# A helical minibinder on the surface of MazF

The binder covers a patch of MazF, an mRNA interferase from an unclassified Paenibacillus, where a helix with both charged and nonpolar side chains lies beside a strand region, a second helix and a loop. The 94-residue minibinder meets this surface mainly through its third and fourth helices. All structures and binding effects described here are computed, and none has been measured.

Target sequence: MGMPAVNERGATSNHSDEFKKGRILNESEKKRMMVSRGEIYWIKDTHKEVGSVQKVDGLRPALIISNNKGNYYSTTVVVVMLSGQVEKAMRKKLDCQIIIDTIVGMQVVMCEQIRTVDKVQLNDHITKLSKEQMRAVEEVLKLQLNL

Starting binder: MEEERRRLSERLERIQEAYERGASAEELAEMLEEFADAFIEYLEKTGSLPTAFGVKAFKRQARRKLERGDISLAEYARSMLRMLRIYWEWDESN

This is the structural model for those sequences.
């Protein structure tokens, strides 16, 4: 495993200088330290067990909402779950949900489904939301959290 | 509110018809921007705040892309029509 290197994206603080003494980060760990607020990743969703093996194996998109200092320093991130089931969400319409258009199609941002996930659960990067899209999500999060 | 919603629906359908007839991108963009503003105002008055936030964010994002040259005026109009209809259906399903 190579020595850790600071990713040029999103983690430009001196956090790289705080790498733990004597520990060599593998390439997966270095990659995970470079995630940013507003990015969408596939994650393996093990949260719901409903008795079907195939339901527990699904990958689901999640939006990183934690701040970038924490994203760089911590082994965990805070995410909001997304869903491509737009028509189902339309029938339920919850005040805590908002539709956004992404490169993988329309996604419902379910601001009521906030989770802390370990960075090792992050799979492929999908995209990063625009500043405008992220502002809209932030306003719905404020409504959800009564801020 | 029932009357205002009906008028907005008629405006959106007129825009769709103009698009299908091949109206210019400039004409469509103008109609769509005016519709979006009226729709946002309606959503705020009826308390559909998440939808209002979504429409506002999309409009700002699309306008910024147009101003940067990332999309053409025709692409701007097409994307505005597509997304405004989605937000309309989202609000209507309530």

Binder helix 3 follows the target from S130 to L143, while helix 4 reaches across target A89, M90, K93, I99, D101 and M106. Each mutant is made from, and compared with, the current lead, initially the starting design.

## Helix 3 and the target helix

A57I is predicted to be harmful. The original alanine sits against target E132, and with isoleucine the model cannot place the binder reliably. A bulky, β-branched side chain may be too much for this close approach.

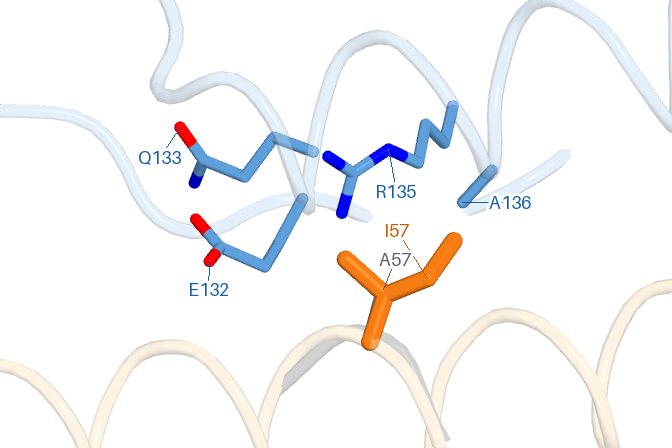
A57I laid onto the earlier pose near target E132, Q133, R135 and A136, with the old side chain gray, the new one orange and target residues blue. Throughout, dashed lines are the polar contacts of just the one model drawn; a bond that most other predictions lack is treated as absent in the text.

P50G with A57I also scores below the current lead. Proline 50 rests on target D95, V140 and L143, and glycine would remove that nonpolar ring. The binding mode is again uncertain, but A57I does that alone, so glycine's contribution is unknown.

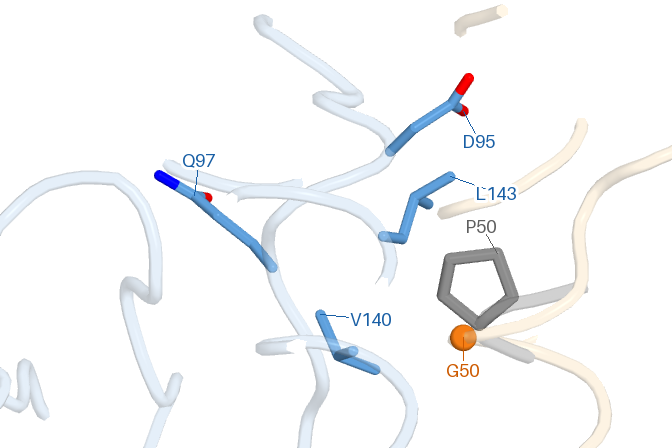
P50G beside target D95, Q97, V140 and L143.

F53M is predicted to be harmless. Methionine keeps phenylalanine's contacts with target A136 and E139 and adds R135, while binder Q61 loses its packing against target Q133. A flexible nonpolar chain apparently substitutes for the ring, but the lead stays unchanged.

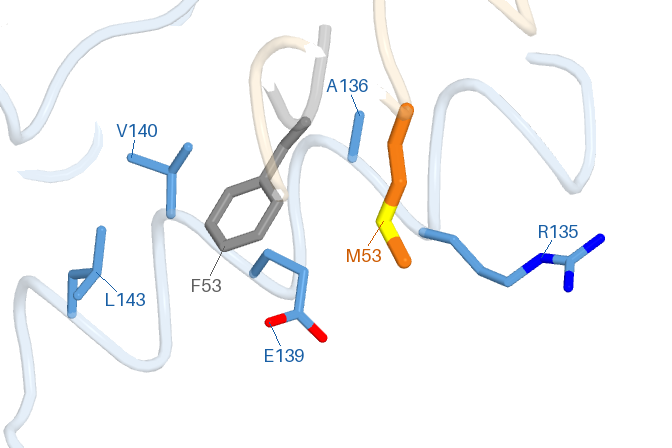
F53M beside target R135, A136, E139, V140 and L143.

## Helix 4's tip and helix 3's start

F53Y with W90D scores below the lead. Binder F53 covers target A136 and E139, and W90 spreads over target A89, M90, K93 and I99; the mutant has no dependable placement. Replacing a broad aromatic face with a small carboxylate is the likelier problem, though the pair does not isolate it.

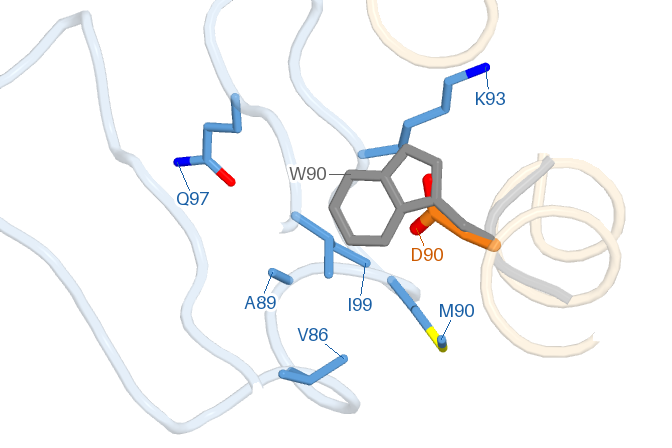
W90D laid onto the earlier pose among target V86, A89, M90, K93, Q97 and I99.

T51S with E89K scores far above the starting design and becomes the current lead. Neither threonine nor serine at 51 holds a lasting contact with MazF. At binder position 89, glutamate only grazes target M90, whereas lysine lies against it, plausibly using its longer hydrocarbon stem. Binder M83, Y87 and W90 also gain packing against target I100, I99 and V108, respectively. Helix 4 seems better seated, although the credit belongs to the pair.

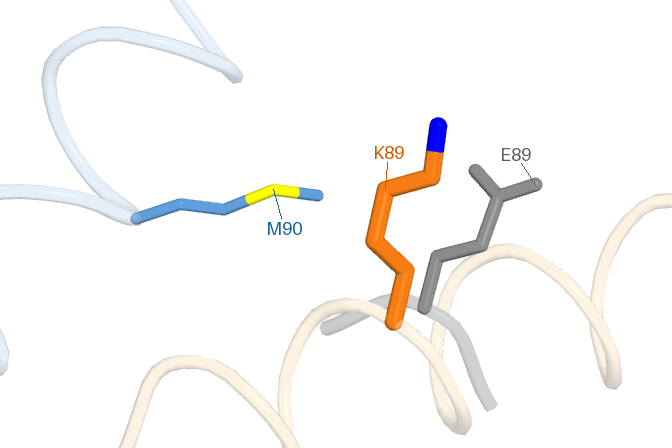
E89K beside target M90.

P50L with S93A is predicted to be very harmful. In the lead, binder P50 touches target V140 and L143, and binder S93 touches target M90. The mutant's position is unresolved, so contacts cannot say whether the larger, less rigid leucine or the missing hydroxyl matters more.

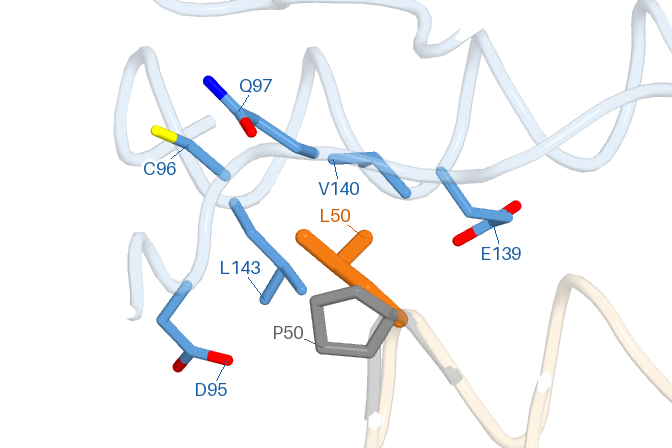
P50L laid onto the earlier pose near target D95, C96, Q97, E139, V140 and L143.

## Charged and polar contacts along both helices

R64V with R82W scores below the lead. The arginines form salt bridges with target E132 and D101, respectively, and both bridges disappear. Valine hardly reaches E132, tryptophan settles against target M106, and binder M83 loses target I100. The nonpolar contact apparently cannot repay these losses.

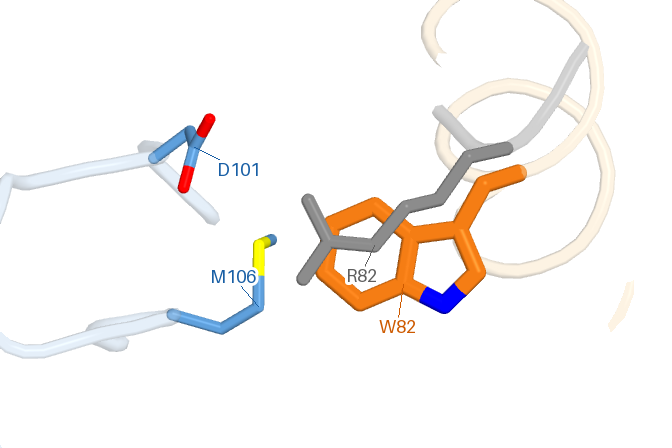
R82W beside target D101 and M106.

For K89Y with S93A, the predicted effect is severely harmful. Both original side chains touch target M90, and without them no trustworthy arrangement emerges. S93A is shared by both large setbacks, which casts suspicion on it, but it is never tested alone.

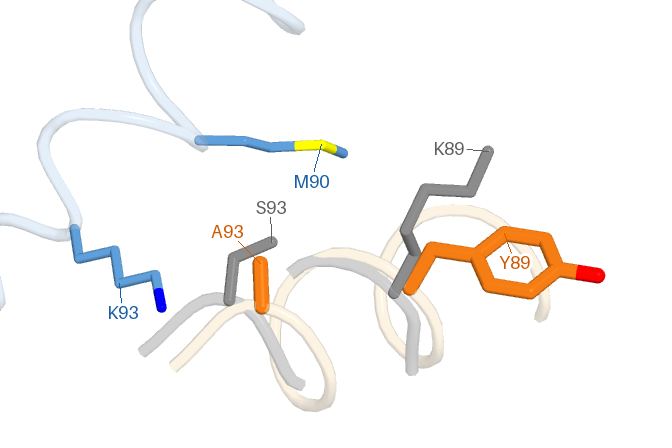
S93A and K89Y near target M90 and K93.

Q61D with M83I scores level with the lead and is not kept. Glutamine hydrogen-bonds to target S130 and Q133, while the shorter aspartate keeps only the S130 bond. Isoleucine retains methionine's contact with target M106 but gives up I99 and I100. Meanwhile, binder F58 reaches target D101, and W90 trades target V108 for I98, shifts that may offset the losses.

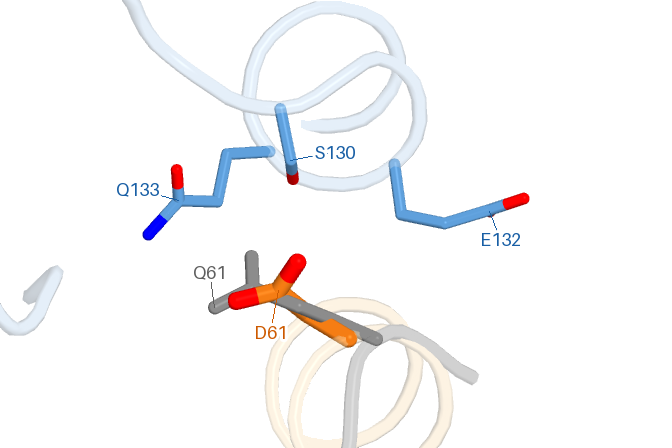
Q61D beside target S130, E132 and Q133.

R60E with I86V is predicted to be helpful, and this mutant becomes the current lead. Binder R60 lies against target E132 but also near the positive charge of target R135. Glutamate keeps the E132 contact and presumably relieves that repulsion. The smaller valine touches target I99 as well as M106, though binder M83 loses target I100. Either mutation could account for the gain.

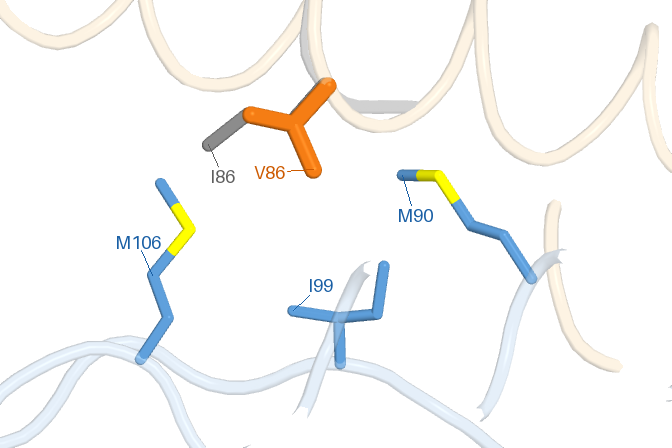
I86V among target M90, I99 and M106.

F53V with E60L scores below this new lead. Valine still meets target A136 and E139, and leucine still meets E132, but one offers less surface and the other has no charge to complement R135. Across the interface, binder R82 loses its bridge to target D101 and V86 loses target I99, while M83 regains target I100. The cost may therefore be partly indirect.

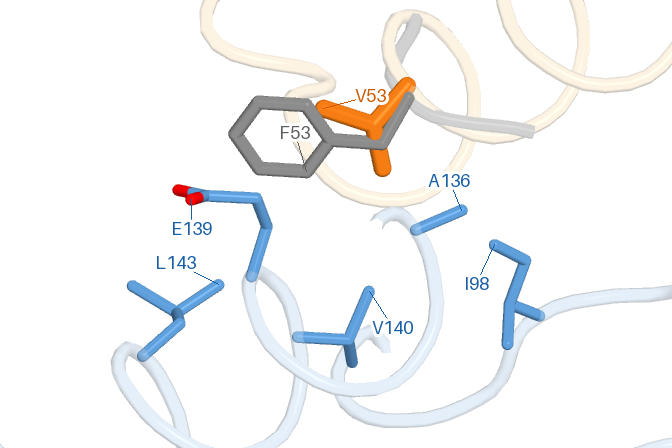
F53V near target I98, A136, E139, V140 and L143.

E60R with R82V is predicted to be harmful. Arginine 60 still touches target E132 but restores a positive charge on the side facing R135. Valine 82 cannot bridge to target D101 and only brushes M106, which arginine lay against. New contacts from binder W90 to target K93 and from binder S93 to the target M90 backbone evidently do not compensate.

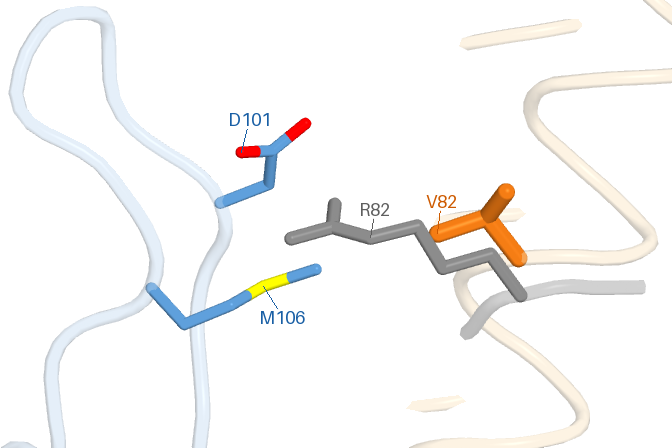
R82V beside target D101 and M106.

## The strand region and its flanks

F53Y with R82H is predicted to be harmless, leaving the lead in place. Tyrosine preserves the contacts with target A136 and E139, which strengthens the case against W90D earlier. Histidine loses the D101 salt bridge but stays against target M106, and binder M83 recovers target I100. The bridge thus looks dispensable in this setting.

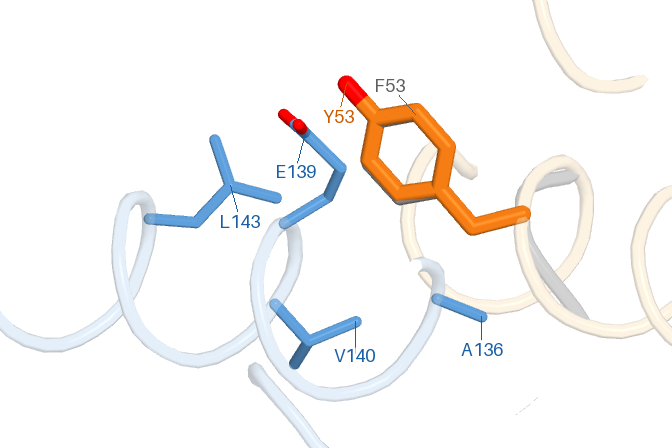
F53Y beside target A136, E139, V140 and L143.

R82Q with Y87H scores below the lead. Glutamine keeps neither of arginine's contacts, with target D101 or M106. Tyrosine 87 lies against target I99 and hydrogen-bonds to its backbone, whereas the shorter histidine scarcely reaches it. Binder N94 also loses its packing against target K93. Helix 4 probably suffers from loosening at several points together.

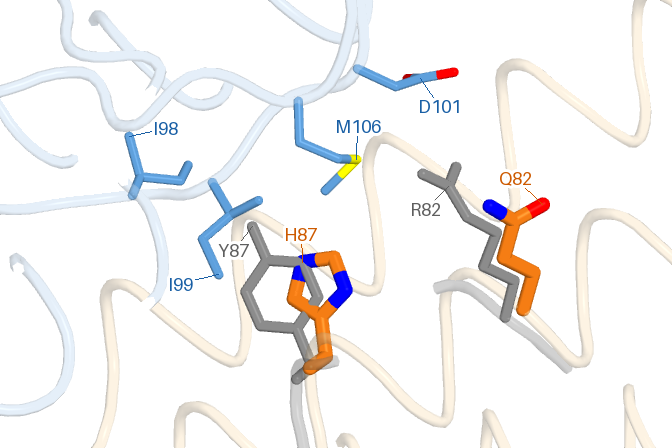
Y87H and R82Q near target I98, I99, D101 and M106.

P50H with W90F scores about even with the lead and is set aside. Histidine keeps proline's contact with target V140 and exchanges L143 for D95. Phenylalanine retains target A89, M90, Q97 and I99, swapping V108 for K93, so a smaller aromatic ring seems adequate. Elsewhere, binder M83 gains target D101 and K89 gains a backbone hydrogen bond with target K93, while Q61 loses its bond to target S130 and S93 leaves target M90.

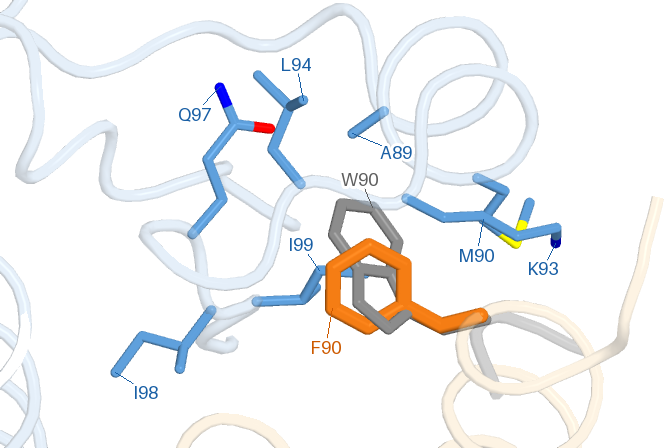
W90F among target A89, M90, K93, L94, Q97, I98 and I99.

F58H scores above the lead and replaces it. Phenylalanine has no persistent target contact, and histidine only skims target D101, where a polar ring may suit the carboxylate better. Binder Q61 gains packing against target E132, and M83 against target I100 and D101. This single mutation earns the credit, though its slight direct contact suggests that it works partly through other side chains.

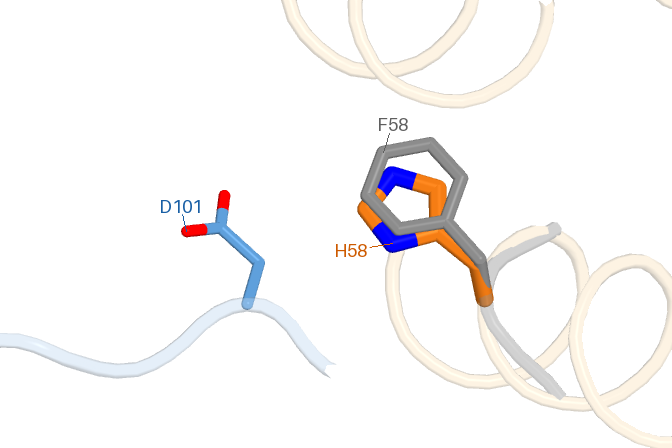
F58H beside target D101.

## What the MazF surface asks for

The best design carries T51S, F58H, R60E, I86V and E89K. It scores far above the start, with a confidently modelled interface in which binder E60 forms a salt bridge with target R135.

Final binder: MEEERRRLSERLERIQEAYERGASAEELAEMLEEFADAFIEYLEKTGSLPSAFGVKAHKEQARRKLERGDISLAEYARSMLRMLRVYWKWDESN

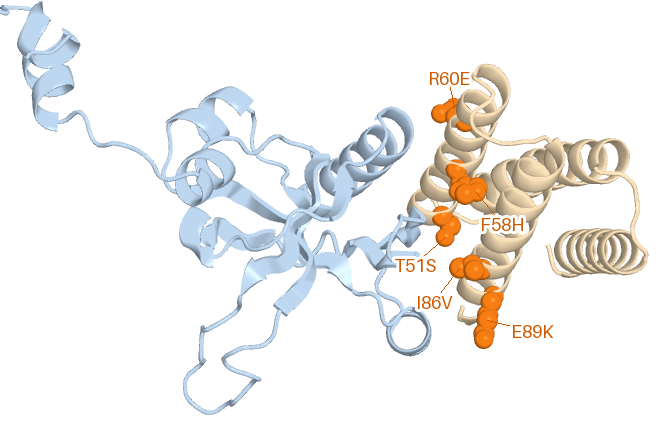
The final complex, with the target pale blue, the binder pale orange and side chains that differ from the start as orange spheres.

On helix 3, the predictions favor a small alanine at 57 and a substantial side chain at 53, where phenylalanine, methionine or tyrosine covers target A136 and E139. The best design pairs binder E60 with target R135 and R64 with target E132, hydrogen-bonds through Q61, and prefers histidine to phenylalanine at 58. Proline or histidine serves at 50.

On helix 4, they favor an aromatic ring at 90, tyrosine at 87 for the target I99 backbone, nonpolar residues at 83 and 86, and lysine at 89 against target M90. Arginine or histidine at 82 maintains contact with target M106.

The clearest mutation to avoid is A57I. Aspartate at 90, alanine at 93, leucine at 50, tyrosine at 89, and shortened side chains that lose their contacts at 64, 82 or 87 also warrant caution, although each is predicted to be harmful only as part of a pair.